# Mutating an antibody Fv against a Pseudomonas DUF7693 domain-containing protein

Target sequence: MSQPLTAREVCQRLRDAALGVVTLRRIGEPTETGHVSVEIGGWRLVLDFEDQRLHQCEHCQCQTGREGSLADWQNYGTDPVSLLSTWELAQIERLLIES

Starting Fv, numbered sequentially along each chain: VH: EVQLLESGGGLVQPGGSLRLSCAASGFTFSSNAMSWVRQAPGKGLEWVSAISFDGSLIYYADSVKGRFTISRDNSKNTLYLQMNSLRDEDTAVYYCAKDLGERGALALADWGQGTLVTVSS VL: DIQMTQSPSSLSASVGDRVTITCQASQDVAYSLNWYQQRPGKAPKLLIFEADSLHTGVPSRFSGSGSGTDFTFTISSLQPEDIATYYCQQTKGDPWTFGQGTKLEIK

The predicted pose of the binder on its target:
């Protein structure tokens, strides 16, 4: 079995979008719970984006099929969004609003 | 090879203005966040300002907010810092720096050689 | 602002020694911590980014570790060309702040 995605790996992919290394593209419409699906350079992420704020990454799958979920990351006391700088977070929130 | 070339430094009186330029080559300028970092003589490093790859997000240190304006012209591969209302404490070597790029980290991977700004009455 | 405190402020060591510099953040910066080398009269040079990642072209004798508030930078075997001032920098919170620097000299 391939190793699950770590919070640091997922944070780096979000950071790649924030810094313009790869493109973030919104997939479909938000769910009624405010979750938004995005694609970042072939990775699929489900984000808790509510009231123009990014709160959490609920799930992520990379292009080779490795996956991570918020429940698993929180068992280790971490999560991808909490690892972002405030500047990177603001950039991702802007990208989500404009997509 | 990445090259960053600062210009526009010099001697200026308190209250005066200068505009710094940083000519960039050897990389895709429009894909990198850029920063100005200064170092007063004999002192440490101080982050001054940063601007995102597309210019949409801009940060300033509190010490320069309202007085300095960072900008970029991606068609000319040039970063700018407009410095107004200069004070004695703005005396420093000003470095232009670019982020890491490829790995997306907010680390300053490449630096220019700096341009000296002296604010003296 | 997040304040970064380096220890020691200066040190002298012999060629071949193991050198350790620490950096403490006033609040949690996760892994958003970089290390720079500045040789006398030169611009800074990135050595370590994201706490523990070695920048391309940097010799493997340099390393970093830590997360949160406590970070360590190590030179495993000091070389003559390592005479410099070393700075940590956090990029977690606005503004990005540097430590005060650690001046390293060779005995």
């Amino acid at each position: 079995m391939s190793q699950p995605l770590t919070a640091r790996e997922v944070c780096q992919r979000l950071r790649d979008a924030a810094l313009g290394v790869v493109t973030l593209r919104r997939i479909g419409e938000p769910t009624e719970t405010g979750h938004v699906s995005v694609e970042i350079g072939g990775w699929r992420l489900v984000l808790d984006f509510e009231d123009q704020r990014l709160h959490q990454c609920e799930h992520c799958q990379c292009q080779t099929g490795r996956e991570g979920s918020l429940a698993d990351w929180q068992n280790y006391g971490t999560d991808p969004v909490s690892l972002l700088s405030t500047w990177e977070l603001a950039q991702i929130e802007r990208l989500l609003i404009e997509s | 090879e990445v090259q960053l070339l600062e210009s526009g430094g010099g001697l200026v009186q308190p209250g005066g203005s200068l505009r710094l330029s940083c000519a960039a080559s050897g990389f895709t300028f429009s894909s990198n966040a850029m920063s100005w970092v200064r170092q007063a003589p004999g002192k440490g490093l101080e982050w001054v300002s940063a601007i995102s790859f597309d210019g949409s997000l801009i940060y300033y240190a509190d010490s320069v907010k309202g007085r300095f304006t960072i900008s970029r012209d991606n068609s000319k591969n040039t970063l700018y810092l407009q410095m107004n209302s200069l004070r004695d404490e703005d005396t420093a070597v000003y470095y232009c720096a670019k982020d890491l790029g490829e790995r997306g980290a907010l680390a300053l991977a490449d630096w220019g050689q700096g341009t000296l700004v002296t604010v003296s009455s | 602002d997040i304040q970064m405190t380096q220890s020691p402020s200066s040190l002298s060591a012999s060629v071949g020694d193991r050198v350790t510099i620490t950096c403490q953040a006033s609040q949690d910066v996760a892994y958003s911590l970089n290390w720079y080398q500045q040789r006398p009269g030169k611009a800074p040079k990135l050595l370590i980014f994201e706490a523990d990642s070695l920048h391309t072209g940097v010799p493997s004798r340099f390393s970093g570790s830590g997360s949160g508030t406590d970070f360590t930078f190590t030179i495993s075997s000091l070389q003559p060309e390592d005479i410099a001032t070393y700075y940590c920098q956090q990029t977690k919170g606005d503004p990005w702040t540097f430590g005060q620097g650690t001046k390293l000299e060779i005995k």

Every structure and outcome here comes from computational prediction, with nothing measured in a laboratory.

## Step 1

What is the expected affinity change for the heavy-chain S52K and D99N variant?

Result: A large decrease. K52 in CDR-H2 touches target W87 as serine did, while N99 loses a faint contact with target L19. Nearby, heavy-chain D54 and S56 both lose hold of target R94, perhaps because the long, positive lysine disturbs them. The starting design remains the parent sequence, which changes only when a variant beats it.

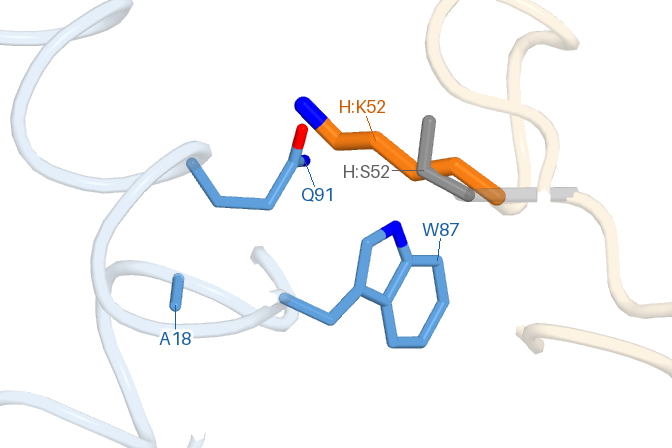
Heavy-chain S52K near target W87 and Q91, with the old side chain gray, the new one orange and target residues blue. The close-ups each come from a single predicted structure, whose polar contacts are dashed; some don't hold up in repeat predictions, and the text doesn't count them.

## Step 2

Would heavy-chain G104Y be predicted to bind any differently from the parent sequence?

Result: Yes, more weakly. G104 in CDR-H3 lies close to target Q12, R15, D16, L19, V21 and E88. Tyrosine trades this broad, light contact for packing against R15, suggesting that the loop fits best without a side chain here.

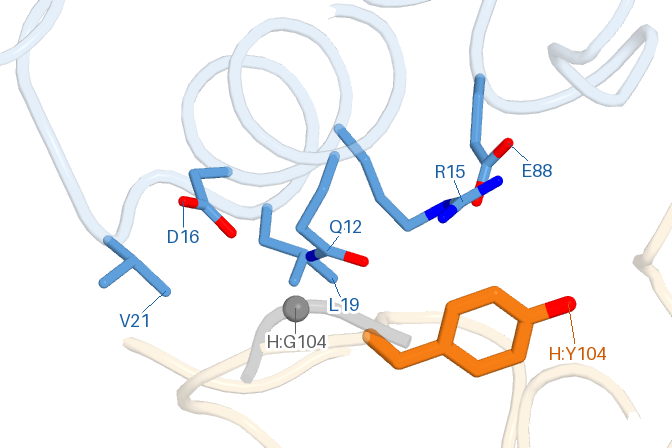
Heavy-chain G104Y among target Q12, R15, D16 and L19.

## Step 3

Do heavy-chain A33G and G104D with light-chain T91F render the binder less effective in the model?

Result: Yes, less effective. D104 rests against target R15 without forming a salt bridge, and G33 gives up a slight contact with target W87. F91 presses more closely on target S85 than threonine did, but the combination still falls short.

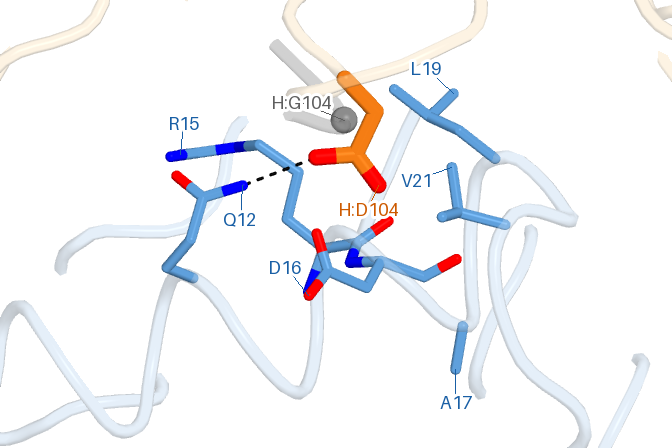
Heavy-chain G104D near target Q12, R15 and D16.

## Step 4

Are heavy-chain D54L and S56T with light-chain T91V predicted to be harmful or helpful?

Result: Very harmful, apparently. Uncharged L54 cannot keep the aspartate's salt bridge to target R94. T56 preserves the hydrogen bond and packing with that arginine, and V91 grazes target S85 as before. The missing charge pair is the likeliest cause, though it is not tested alone.

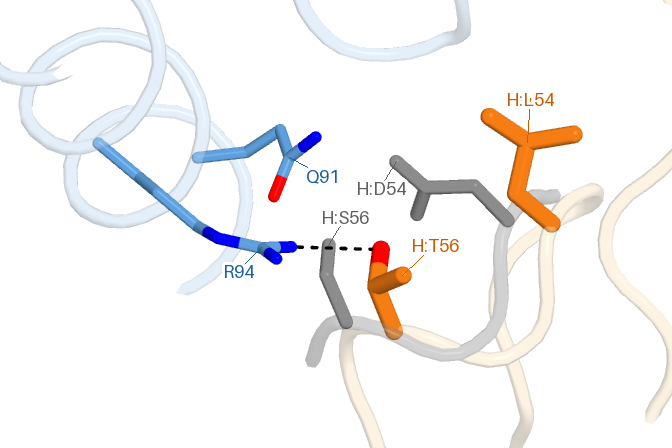
Heavy-chain S56T and D54L beside target Q91 and R94.

## Step 5

Do heavy-chain L57K and light-chain E50Q weaken predicted binding?

Result: Yes, greatly, and the model cannot place the variant reliably. In the parent sequence, L57 lies against target W87, A90 and Q91, while E50 forms a salt bridge with target R15 and a backbone hydrogen bond to target R8. Charging the hydrophobic contact or neutralizing the acid could each be costly.

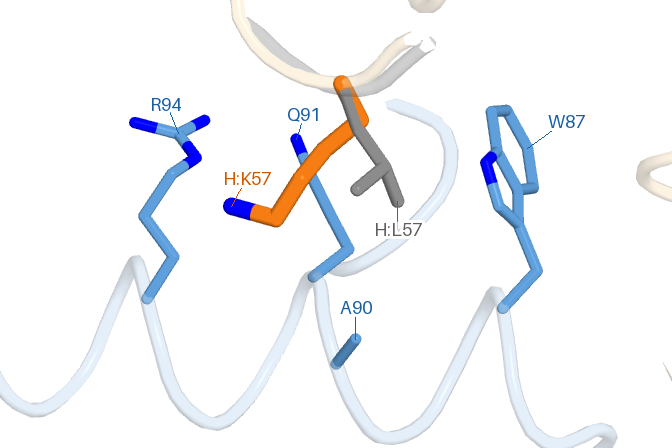
Heavy-chain L57K, overlaid on the parent sequence's pose, near target W87, A90 and Q91.

## Step 6

Does the variant with heavy-chain G104E and light-chain D94H retain less predicted affinity than the parent sequence?

Result: Yes, much less. E104 leaves the neighborhood of target Q12 and R15 to contact target L19, W87 and Q91, hydrogen-bonding to W87. H94 also meets W87, whereas aspartate only brushed target T86. Heavy-chain F53 loses its packing on L19, so the new contacts may reflect a poorer overall fit.

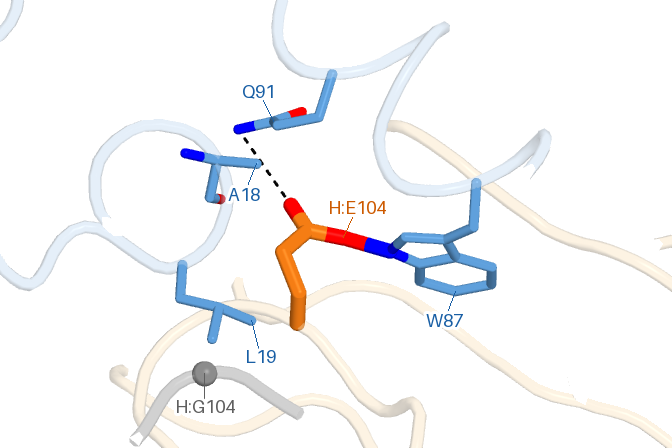
Heavy-chain G104E near target L19, W87 and Q91, with the old binder overlaid on the new pose.

## Step 7

What affinity change is expected from heavy-chain D99N and G104S?

Result: A decrease. N99 again loses touch with target L19. S104 skims target Q12, R15 and L19, a smaller patch than glycine reached, although heavy-chain R103 gains packing on Q12. Even serine may be too large here, but D99N could also be responsible.

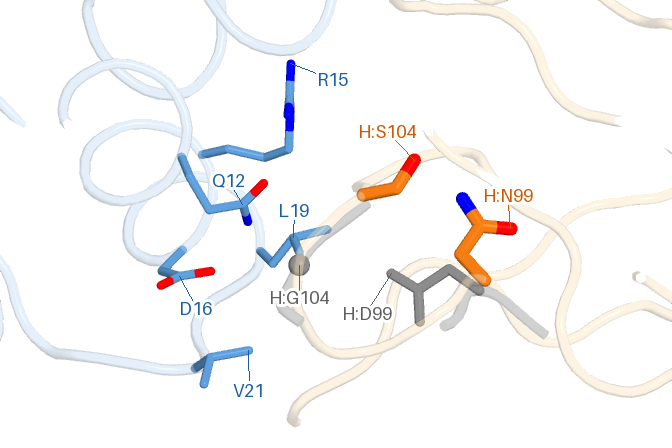
Heavy-chain G104S and D99N near target Q12, R15 and L19.

## Step 8

Would heavy-chain A105V with light-chain Y31R change how the binder is predicted to hold the target?

Result: Yes, it binds far more weakly, with no dependable pose. A105 sits lightly against target R15 and L19, where branched valine may not fit. Y31 in CDR-L1 packs against target R8 and L83, and an arginine would bring like charges together. Either mutation could explain the loss.

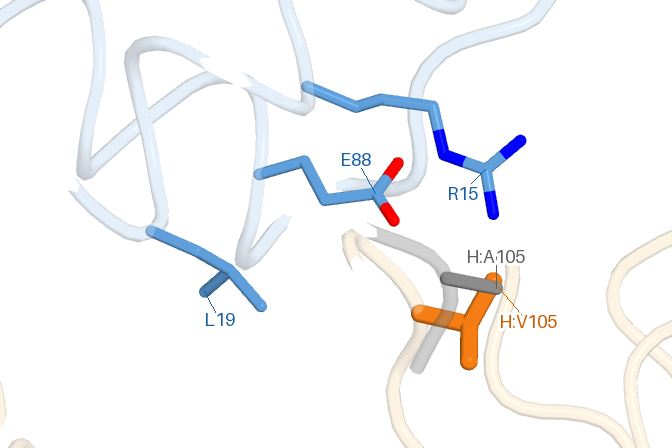
Heavy-chain A105V near target R15, L19 and E88.

## Step 9

Does heavy-chain L108F make the modelled binder less effective?

Result: No, more effective. Neither leucine nor phenylalanine makes lasting contact with the target, so the contacts do not explain the gain. The ring might support CDR-H3 from within the antibody. L108F joins the parent sequence.

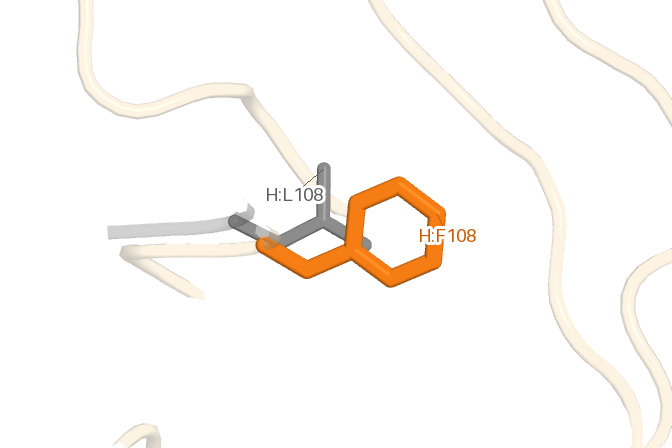
Heavy-chain L108F, with no target residue close enough to show.

## Step 10

In the prediction, are heavy-chain S52N and A105F with light-chain D94Y harmful or helpful?

Result: Strongly harmful, it appears, and the binder shifts on the target. N52 leaves target W87 and only grazes target R94. F105 moves from target R15 and L19 onto W87, which Y94 now brushes along with target T86. Heavy-chain A50 and S56 lose packing on W87 and R94 respectively, and heavy-chain G104 loses a backbone hydrogen bond to target Q12. The added bulk may unseat the loops.

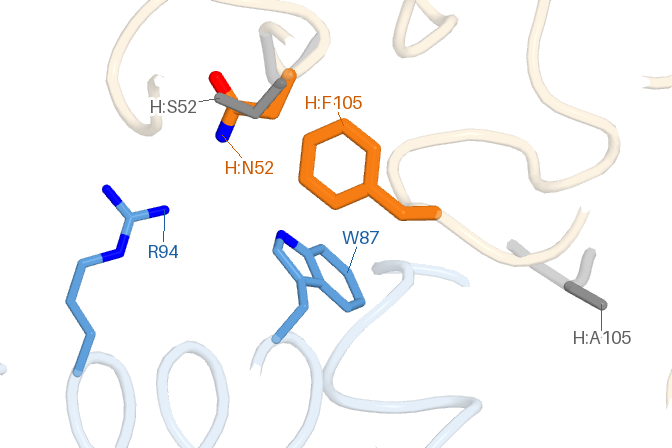
Heavy-chain A105F and S52N near target W87 and R94, with the old binder overlaid on the new pose.

## Step 11

Are light-chain D52Q and G93Q expected to weaken binding?

Result: Yes, severely. Neutral Q52 in CDR-L2 reduces a salt bridge with target R8 to a glancing contact. Q93 packs against target T86 more than glycine did, and heavy-chain L57 picks up target A90. The lost charge pair probably outweighs both additions.

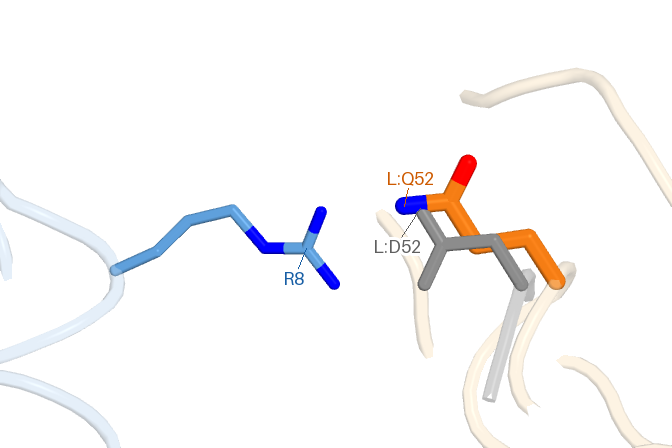
Light-chain D52Q beside target R8.

## Step 12

Does the heavy-chain E102Y and G104L variant keep less computed affinity than the parent sequence?

Result: Yes, far less, and its placement is uncertain. In the parent sequence, E102 just reaches target V21, while the G104 backbone hydrogen-bonds to target Q12. The two bulky replacements may distort CDR-H3, in keeping with the other losses involving G104.

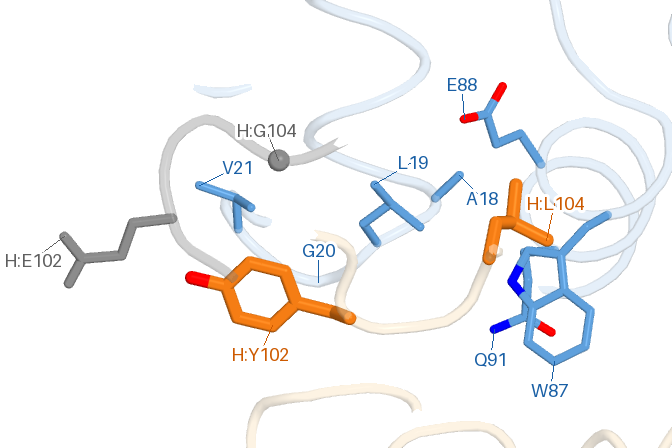
Heavy-chain G104L and E102Y, overlaid on the parent sequence's pose, near target L19, V21 and W87.

## Step 13

What is the expected affinity change for heavy-chain L106Y?

Result: A large decrease. Tyrosine touches the same target residues as leucine: L19, W87 and E88. Heavy-chain L57 gains contact with target A90, but the heavy-chain G104 backbone loses its bond to target Q12. The larger ring plausibly pushes CDR-H3 out of position.

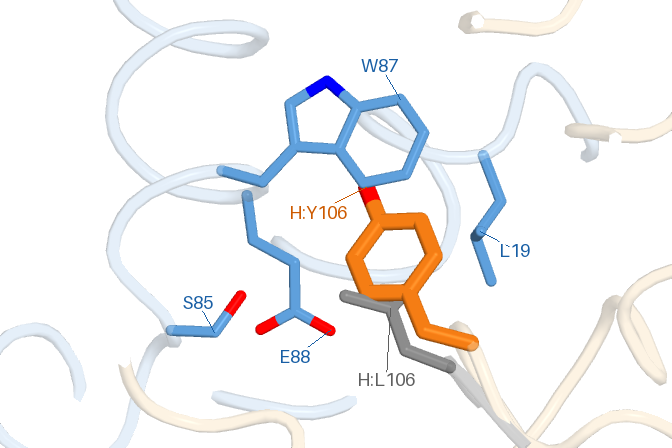
Heavy-chain L106Y among target L19, W87 and E88.

## Step 14

Would heavy-chain F53Q with light-chain G93D be predicted to bind differently from the parent sequence?

Result: Yes, more strongly. Q53 exchanges phenylalanine's packing on target L19 and G20 for a hydrogen bond to the L19 backbone. D93 packs against target T86 and hydrogen-bonds to it, a bond that glutamine did not make in step 11. Heavy-chain Y59 also gains hydrogen bonds to T86 and the backbone of target W87. This polar network probably helps, though the mutations' shares are unknown. Both are carried forward.

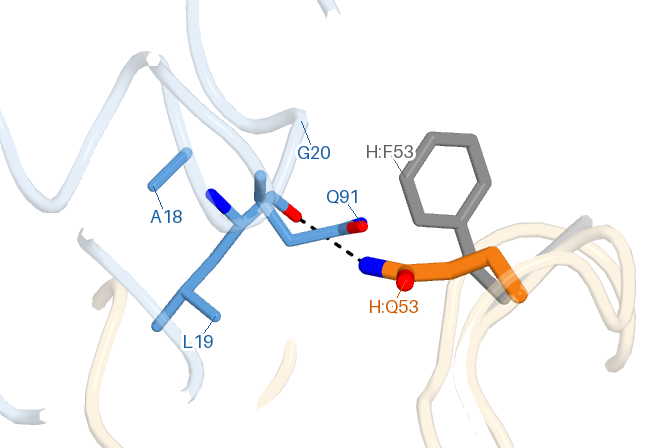
Heavy-chain F53Q near target L19, G20 and Q91.

## Step 15

Do heavy-chain A33V with light-chain S32N and T91V leave the binder less effective in the model?

Result: No, more effective. V33 in CDR-H1 packs against target W87, which alanine scarcely reached. Where serine only grazed target L83, the longer N32 hydrogen-bonds to its backbone and to target R15. V91 still just brushes target S85. Heavy-chain R103 adds packing and a hydrogen bond with target Q12, and the heavy-chain G104 backbone bonds to target D16. A closer fit seems likely, but no mutation earns sole credit. All three enter the parent sequence.

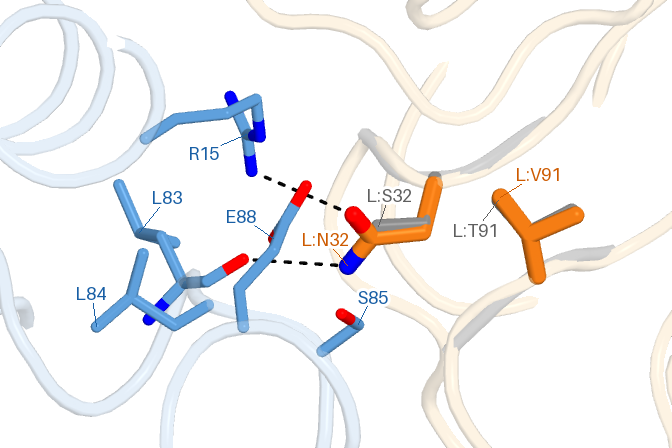
Light-chain S32N and T91V near target R15, L83 and S85.

## Step 16

Are heavy-chain Y59W, G101Q and R103H predicted to harm or help?

Result: They appear to harm. W59 still packs on target W87 but, lacking tyrosine's hydroxyl, loses the bonds to target T86 and the W87 backbone. H103 holds target Q12 only through its backbone, giving up arginine's side-chain bond and packing. Q101 adds just a faint contact with target L19 to glycine's with target V21. The lost hydrogen bonds are the likely cost, and the parent sequence stands.

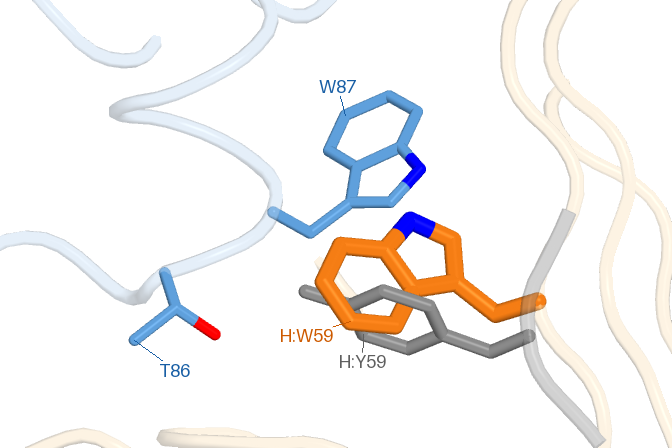
Heavy-chain Y59W beside target T86 and W87.

## What this target wants from a binder

The best design carries heavy-chain A33V, F53Q and L108F with light-chain S32N, T91V and G93D. It is predicted to bind far better than the starting design, with a confidently modelled interface.

Final sequence: VH: EVQLLESGGGLVQPGGSLRLSCAASGFTFSSNVMSWVRQAPGKGLEWVSAISQDGSLIYYADSVKGRFTISRDNSKNTLYLQMNSLRDEDTAVYYCAKDLGERGALAFADWGQGTLVTVSS VL: DIQMTQSPSSLSASVGDRVTITCQASQDVAYNLNWYQQRPGKAPKLLIFEADSLHTGVPSRFSGSGSGTDFTFTISSLQPEDIATYYCQQVKDDPWTFGQGTKLEIK

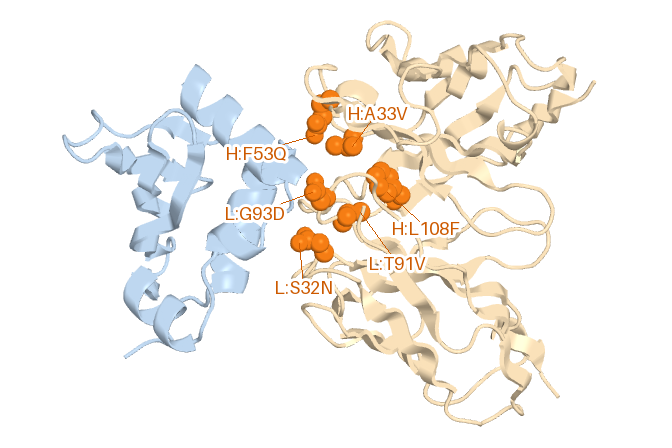
The final complex, with the target pale blue, the binder pale orange and the mutated side chains as orange spheres.

The predictions favor close packing around target W87, supplied by heavy-chain V33, A50, S52, L57, Y59 and L106 and light-chain W96. Light-chain A30 and Y31 cover target L83. Three helical arginines each call for an acid: target R8 pairs with light-chain D52, target R15 with light-chain E50, and target R94 with heavy-chain D54.

Around these contacts, the model prefers polar side chains with the reach to hydrogen-bond. Heavy-chain Q53, Y59 and R103 engage target L19, T86 and Q12 respectively, while light-chain N32, K92 and D93 bind target R15 and the stretch from S82 to T86. Away from the interface, phenylalanine is favored at heavy-chain 108.

The predictions argue against replacing heavy-chain G104 or putting tyrosine in place of heavy-chain L106. More tentatively, since these mutations come only in combinations, they disfavor enlarging heavy-chain S52 or A105, neutralizing the three acids, and placing positive charge at heavy-chain 57 or light-chain 31.